User: How can a small helical protein grip a surface where oily side chains are mixed with charged groups and exposed loop backbone? The target is a cyclic nucleotide-binding domain-containing protein from Bacteriovoracales, and the design is a 78-residue minibinder.

Target: MVTSIEEQIIDKLLRRGERITYSATSNLFYEGQIPVVAYLILSGNVHLTKNKKIKSTIGPGSLIGVKELMKNDAVEFSAVIMPETEVCFLSRSDIFDIMEERSDLSEHINQLLTA

Starting binder: GEEEEEEGEISLESLLAYFENNGLPSADSFRKLKENAKDDESFRHQALIIVKANSKDLAKYYGKDKKSVISEYAKLLQ

Structure prediction before any mutation:
């Protein structure tokens, strides 16, 4: 569910996605949901929860839900975003656009999705 | 009224129907959001993300450009 992203890849994702800051606690994913976007965490943190228990805390540089998004698989955890946390969301189309560039980035993303 | 709405009109009902009729995972996402959102602002915010994520296909479905579809849903969700 969580993928750590190298700095040079983060910058390219930011150019394609849409940035948003949450002022209050909210859910990015509900447990068992098939995601419609992936979220790249830029600042703050996100809690992964299961059965209302926090299982991990995810910080900046992580892309959550990208494998499930591209494979149409359900996420195992709810993702609860903390107040004043900034993310960048990317649709399946945004990821396909990156992959069309035929670059080292597109090959890297493809390897992440197939691993 | 009885059944009305057909799949060509922009509404929350036609959005869900579009996802369900095409077997898209966004149907489940939208239903879970509707059932679990803690307030109207949280619902509107995430629902618009779902619309944006599907805007290319929705544009084709409604016969409108992506910006128009997004704008109409943003207005509808206010």
């Amino acid at each position: 569910m969580v993928t750590s992203i190298e700095e040079q890849i983060i910058d390219k994702l930011l150019r394609r996605g849409e940035r948003i800051t949450y002022s209050a606690t909210s859910n990015l994913f509900y447990e068992g949901q098939i995601p419609v976007v992936a979220y790249l965490i830029l600042s703050g943190n996100v809690h992964l929860t299961k059965n209302k228990k926090i299982k991990s805390t995810i910080g900046p540089g992580s892309l959550i839900g990208v494998k499930e998004l591209m494979k149409n698989d359900a996420v195992e955890f709810s993702a609860v975003i903390m107040p004043e946390t900034e993310v960048c969301f990317l649709s399946r189309s945004d990821i396909f656009d990156i992959m069309e560039e035929r670059s080292d980035l597109s090959e890297h993303i493809n390897q992440l999705l197939t691993a | 009224g009885e059944e009305e709405e057909e799949e060509g009109e922009i509404s929350l009902e036609s959005l869900l129907a579009y996802f369900e009729n095409n077997g898209l995972p966004s149907a489940d996402s939208f239903r879970k959001l509707k059932e679990n959102a803690k307030d109207d602002e949280s619902f509107r915010h995430q629902a618009l993300i779902i619309v944006k994520a599907n805007s290319k296909d929705l544009a084709k479905y409604y016969g409108k450009d992506k910006k128009s579809v997004i704008s109409e849903y943003a207005k509808l969700l206010q």

Model: It has to cover nonpolar surface while offering partners to the polar groups it takes out of water. At the start, the binder's second helix lies along target loop residues Tyr30, Gln33 and Ile34, and its third meets target Tyr22, Val36, Val37 and Phe89, among others. None of these binders has been made or assayed, so every structure and outcome is a prediction.

User: What does Asn36→Phe/Lys38→Leu do to the binder?

Model: This mutant scores below the starting design, which remains the baseline. Originally Asn36 rests against target Tyr30, and loop residue Lys38 grazes target Thr25. The more hydrophobic mutant has no reliable placement, so contacts cannot explain the drop.

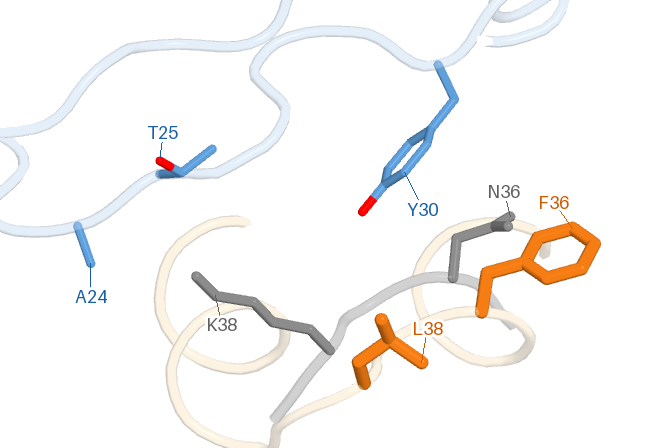
Asn36→Phe/Lys38→Leu is overlaid on the starting pose, with old side chains gray, new ones orange, and target Ala24, Thr25 and Tyr30 blue. The close-ups each come from a single predicted structure, whose polar contacts are dashed; the text follows the consensus of the predictions, so the two can differ.

User: And Asp28→Gln/Lys38→Arg?

Model: Predicted binding is improved, and both changes enter the baseline. Asp28, on the second helix, only brushes target Ile34, whereas Gln28 hydrogen-bonds to the backbone of target Gly32 and Ile34 and lies against Gln33 and Ile34. Arg38 finds no lasting partner. Glutamine's longer reach and hydrogen-bond donor may be the reason, though neither change is seen alone.

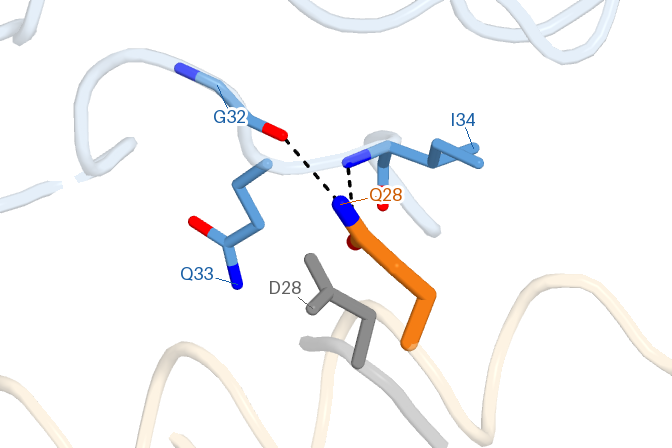
Asp28→Gln is shown beside target Gly32, Gln33 and Ile34.

User: What about Lys32→Phe?

Model: It ranks higher and is carried forward. Both side chains reach from the second helix to target Gly32 and Gln33, but a flat ring may cover that loop better than a flexible, charged chain. Elsewhere, binder Ser42 gains a hydrogen bond to target Ser26, and binder Gln46 bonds to target Gln33 and the Leu28 backbone.

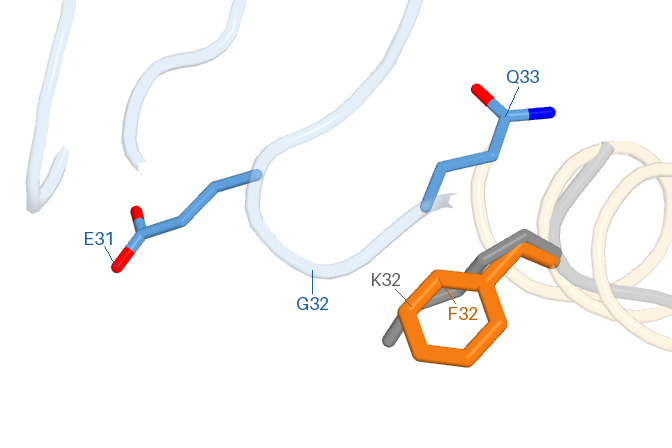
Lys32→Phe appears with target Glu31, Gly32 and Gln33.

User: How does Ser26→Asp/Gln46→Leu fare?

Model: Computed binding goes up, making this the baseline. Binder Ser26 hardly reaches target Val36, while Asp26 sits against it and forms a salt bridge with target Arg92. On the third helix, Leu46 trades glutamine's hydrogen bonds for packing against target Asn27, Leu28 and Tyr30. Charge pairing, nonpolar burial or both could be responsible, and the gain comes even though binder Gln28 loses its bonds to the target backbone.

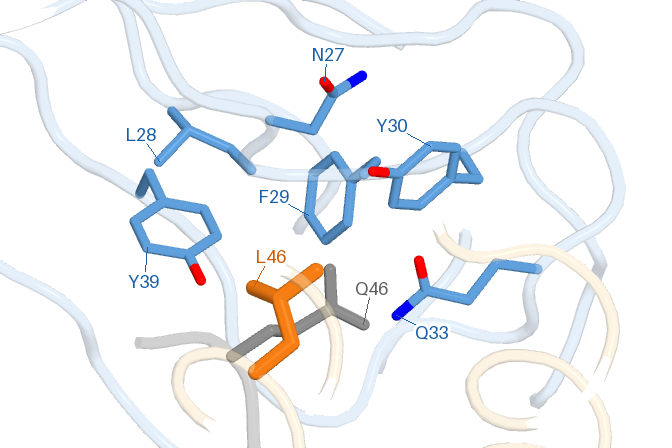
Gln46→Leu is drawn among target Asn27, Leu28, Tyr30 and Gln33.

User: What happens with Ser29→Thr/Ala53→Phe?

Model: The mutant scores far below the baseline and is set aside. Ser29 normally hydrogen-bonds to the backbone of target Ile34, and Ala53, on the third helix, skims target Val36, Val37 and Ser91. No dependable pose emerges after the changes. A phenyl ring may not fit where the methyl sits, but this pair cannot establish that.

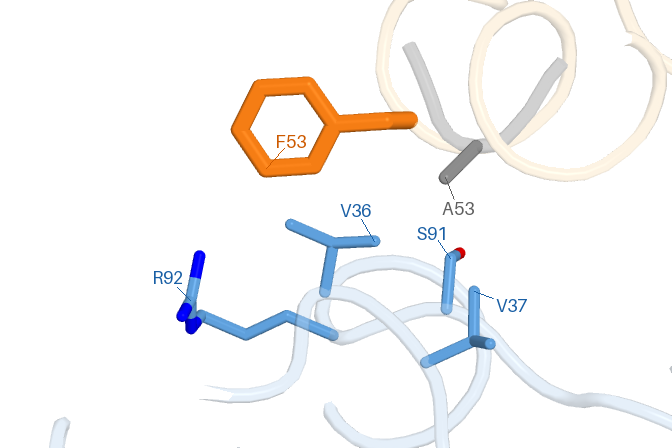
Ala53→Phe is shown with target Val36, Val37, Ser91 and Arg92.

User: And Pro25→Ala?

Model: Predicted binding is reduced, so proline stays. From the second helix, Pro25 touches target Ile34, Asn72 and Arg92, of which alanine keeps only Asn72. Binder Arg38 and Ser42 also lose contacts that they now make with target Tyr30 in the baseline. The proline ring probably supplies both surface and rigidity.

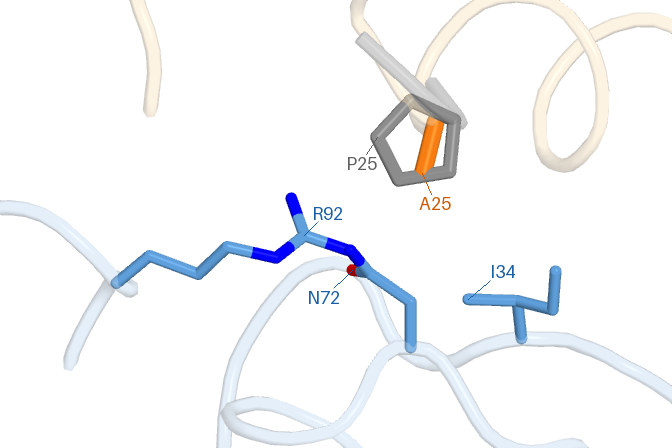
Pro25→Ala appears beside target Ile34, Asn72 and Arg92.

User: What comes of Asp26→Arg/Ala37→Glu?

Model: Computed binding goes down sharply. In the baseline, Asp26 pairs with target Arg92 and loop residue Ala37 leans on target Tyr30, but the mutant cannot be placed with confidence. Repulsion between arginines is a plausible cause, as is a carboxylate crowding the tyrosine.

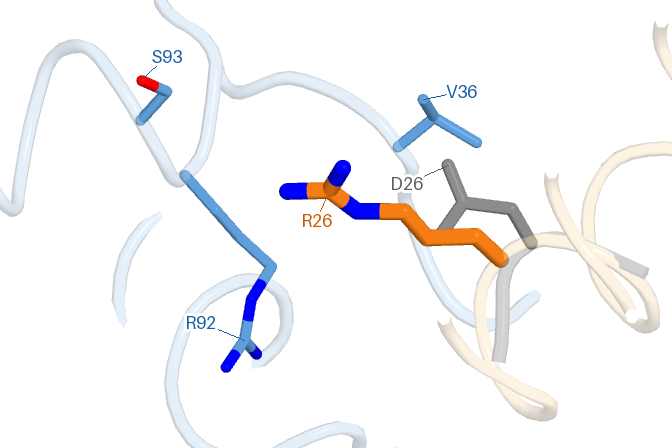
Asp26→Arg is drawn with target Val36, Arg92 and Ser93.

User: How about Phe32→His/Leu33→Phe?

Model: It ranks much lower. His32 keeps target Gln33 but shifts from Gly32 to Tyr30, and Phe33 adds target Val36 to leucine's contacts with Tyr30 and Gln33. Meanwhile, binder Ala37 and Arg38 let go of Tyr30. The new rings may displace the binder's loop from that tyrosine.

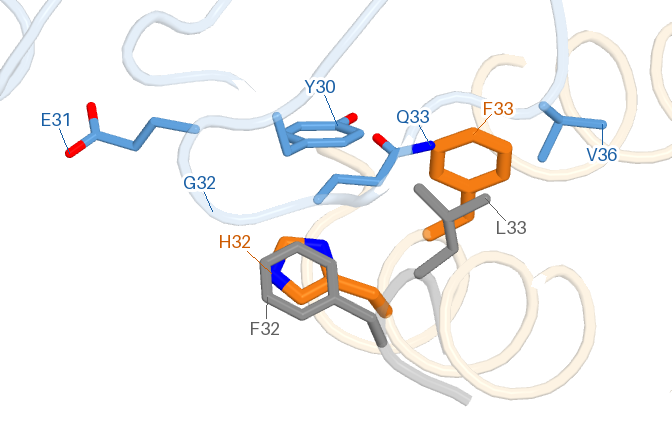
Phe32→His/Leu33→Phe is shown with target Tyr30, Gly32, Gln33 and Val36.

User: What does Ser29→Thr/Phe32→Tyr give?

Model: Predicted binding is essentially unchanged, and the baseline stands. Thr29 preserves the bond to the backbone of target Ile34 and adds packing against Gln33 and Val36. Tyr32 keeps the ring's contacts and bonds to the backbone of target Glu31. Binder Arg38 and Ser42 lose contacts with target Tyr30, perhaps offsetting those gains. Since threonine is tolerated here, Ala53→Phe becomes the likelier cause of the earlier drop with Ser29→Thr.

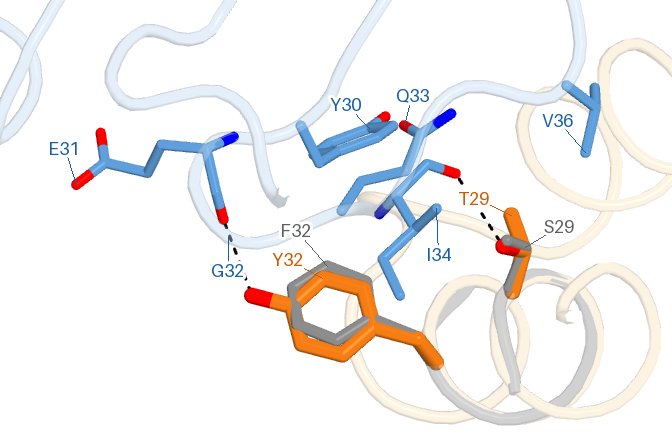
Ser29→Thr/Phe32→Tyr appears with target Glu31, Gly32, Gln33, Ile34 and Val36.

User: And Ser42→Asn?

Model: It scores about level with the baseline and is not kept. Ser42, on the third helix, hydrogen-bonds to target Tyr30. Asparagine does too, and also bonds to target Ser26 and the Asn27 backbone. These extra bonds may do little more than replace bonds to water.

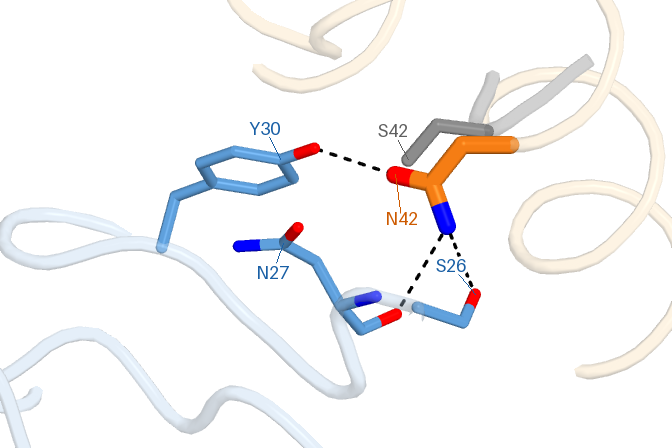
Ser42→Asn is drawn beside target Ser26, Asn27 and Tyr30.

User: What is the effect of Phe32→Ile/Ile49→Ala?

Model: The pair is predicted to diminish binding greatly. Phe32 ordinarily covers target Gly32 and Gln33, while Ile49, on the third helix, nestles against target Val37 and Tyr39. Both changes remove nonpolar surface, which could explain the result, but there is no trustworthy pose to check.

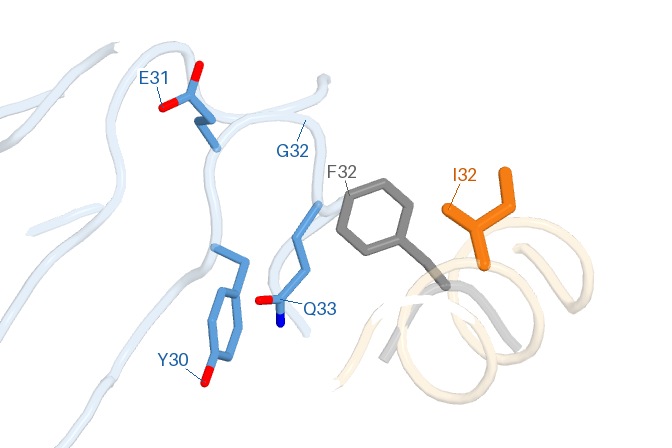
Phe32→Ile is overlaid on the baseline pose near target Tyr30, Gly32 and Gln33.

User: What about Phe32→His/Ala53→Gly?

Model: This mutant falls far below the baseline. His32 holds target Gln33 but loses Gly32, and binder Arg38 and Ser42 lose contacts with target Tyr30. That is despite a new backbone hydrogen bond from Gly53 to target Ser91 and a salt bridge from binder Lys56 to target Asp97. Histidine may cover the loop less well, and glycine may loosen the helix.

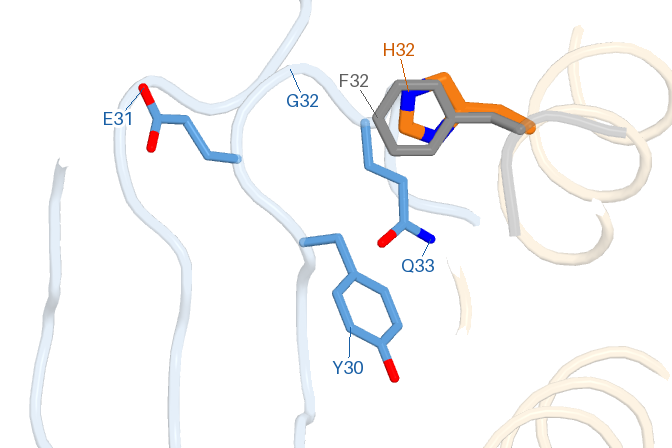
Phe32→His is shown with target Tyr30, Glu31, Gly32 and Gln33.

User: How does Leu33→Phe/Ile49→Leu compare?

Model: Predicted binding is strongly reduced. Phe33 again adds target Val36, and Leu49 keeps target Val37 while exchanging Tyr39 for Phe89. Binder Asp26 comes off target Val36, and binder Ala37 and Arg38 stop packing against target Tyr30. Both replacements are hydrophobic, so shape seems to matter at one position or both.

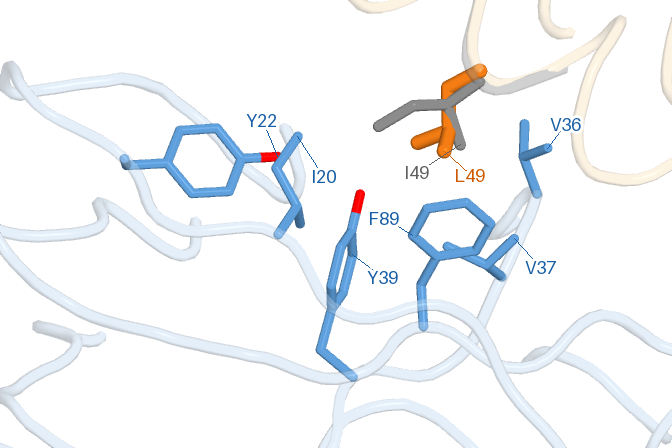
Ile49→Leu appears among target Val37, Tyr39 and Phe89.

User: And Leu33→Asp/Ile50→Glu?

Model: It ranks far lower. Leu33 lies against target Tyr30 and Gln33, but Asp33 has no stable contact. Ile50, on the third helix, presses on target Val36, which Glu50 scarcely reaches. Carboxylates are costly to take out of water, which probably makes them poor substitutes here.

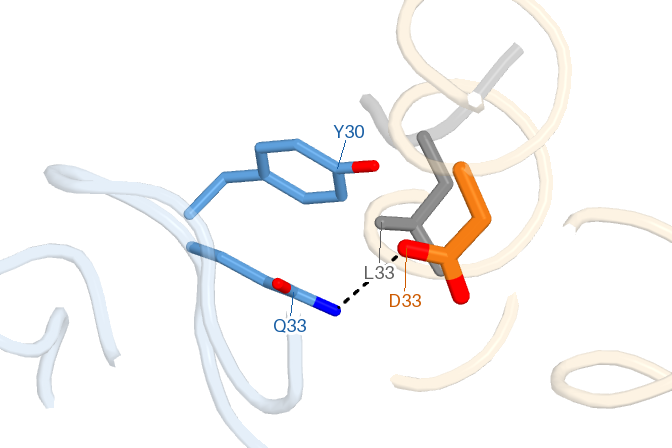
Leu33→Asp is drawn with target Tyr30 and Gln33.

User: What happens with Ala37→Gln/Ile50→Leu?

Model: Computed binding goes down steeply. Gln37 loses alanine's contact with target Tyr30, and neighbouring binder Arg38 loses both its packing and its backbone hydrogen bond there. Leu50 still meets target Val36. The disturbed loop is the more visible explanation, though leucine's different branching may contribute.

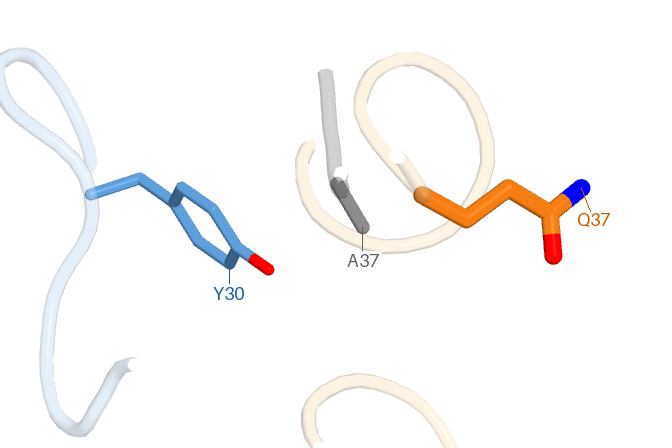
Ala37→Gln is shown beside target Tyr30.

User: How about Pro25→Gly/Ser29→Phe?

Model: It scores far below the baseline, with no credible bound arrangement. Glycine lacks the ring that meets target Ile34, Asn72 and Arg92, and phenylalanine lacks the hydroxyl for bonding to the Ile34 backbone. Added flexibility and misplaced bulk are both possible causes.

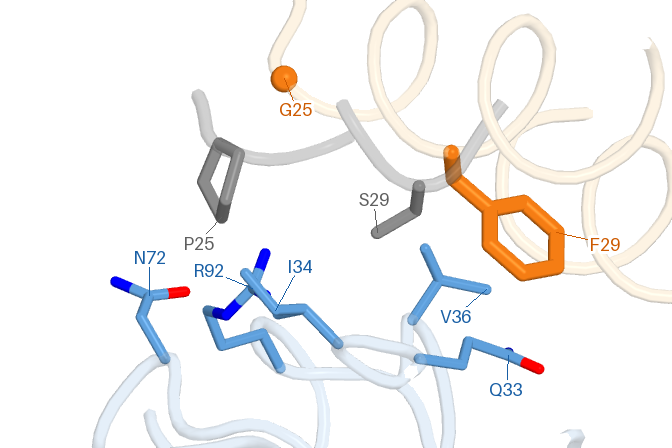
Pro25→Gly/Ser29→Phe appears with target Gln33, Ile34, Val36, Asn72 and Arg92.

User: What does Leu46→Gln/Ile50→Leu do?

Model: It is predicted to diminish binding substantially. Gln46 hydrogen-bonds to target Gln33 but gives up leucine's packing against Asn27, Leu28 and Tyr30, while Leu50 retains target Val36. This fits a preference for leucine at binder position 46. However, both mutants containing Leu50 rank far lower, so the reversion cannot take all the blame with any certainty.

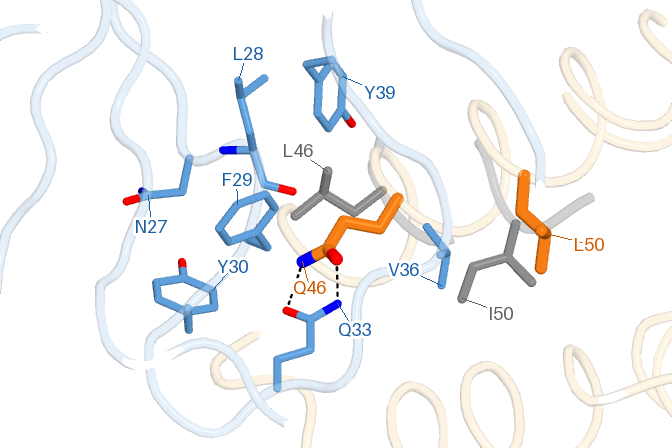
Leu46→Gln/Ile50→Leu is drawn with target Asn27, Leu28, Tyr30, Gln33 and Val36.

User: And Asn36→Trp/Ser42→Val?

Model: Predicted binding is greatly reduced. In the baseline, Asn36 only glances off target Tyr30, and Ser42 hydrogen-bonds to it. Valine's side chain cannot make that bond and tryptophan might crowd the tyrosine, but the mutant's pose is too uncertain to confirm either idea.

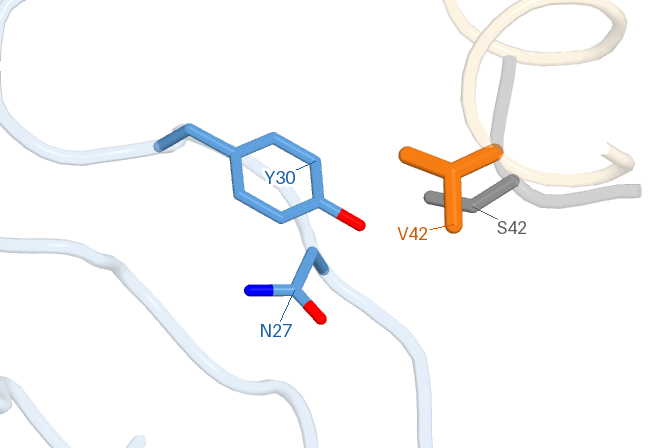
Ser42→Val is overlaid on the baseline pose beside target Asn27 and Tyr30.

User: Which design is best overall?

Model: It is the baseline carrying Ser26→Asp/Asp28→Gln/Lys32→Phe/Lys38→Arg/Gln46→Leu. It ranks far higher than the start, and its interface is confidently predicted.

Final binder: GEEEEEEGEISLESLLAYFENNGLPDAQSFRFLKENARDDESFRHLALIIVKANSKDLAKYYGKDKKSVISEYAKLLQ

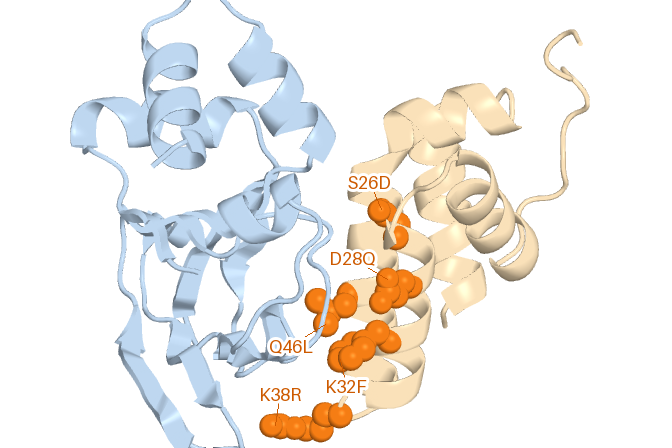
The whole final complex shows the target in pale blue and the binder in pale orange, with side chains that differ from the start as orange spheres.

User: So what does this target want from a binder?

Model: The predictions favor closely fitted nonpolar side chains with polar partners around them. On the binder's second helix, that means proline at 25, aspartate at 26 facing target Arg92, and serine or threonine at 29 for the backbone of target Ile34. Binder position 32 suits phenylalanine or tyrosine over target Gly32 and Gln33.

Target Tyr30 looks like the hub, surrounded by binder Leu33, Ala37, Arg38, Leu46 and a hydrogen-bonding serine or asparagine at 42. Along the third helix, the favored design keeps isoleucine at 49 for target Val37 and Tyr39, and at 50 for target Val36. Binder His45 bonds to target Tyr22 and binder Lys52 pairs with target Glu18, although no mutant probes either.

The predictions argue against carboxylates at binder positions 33 and 50, positive charge at 26, histidine or isoleucine at 32, and shrinking 25 or 49. They also disfavor bulky replacements at 29, 33, 36, 37 and 53, and even leucine at 49 or 50. Most of these warnings come from paired changes, so the blame on any one residue is tentative. An extra hydrogen bond does not guarantee better predicted binding, particularly when contacts with target Tyr30 are lost along the way.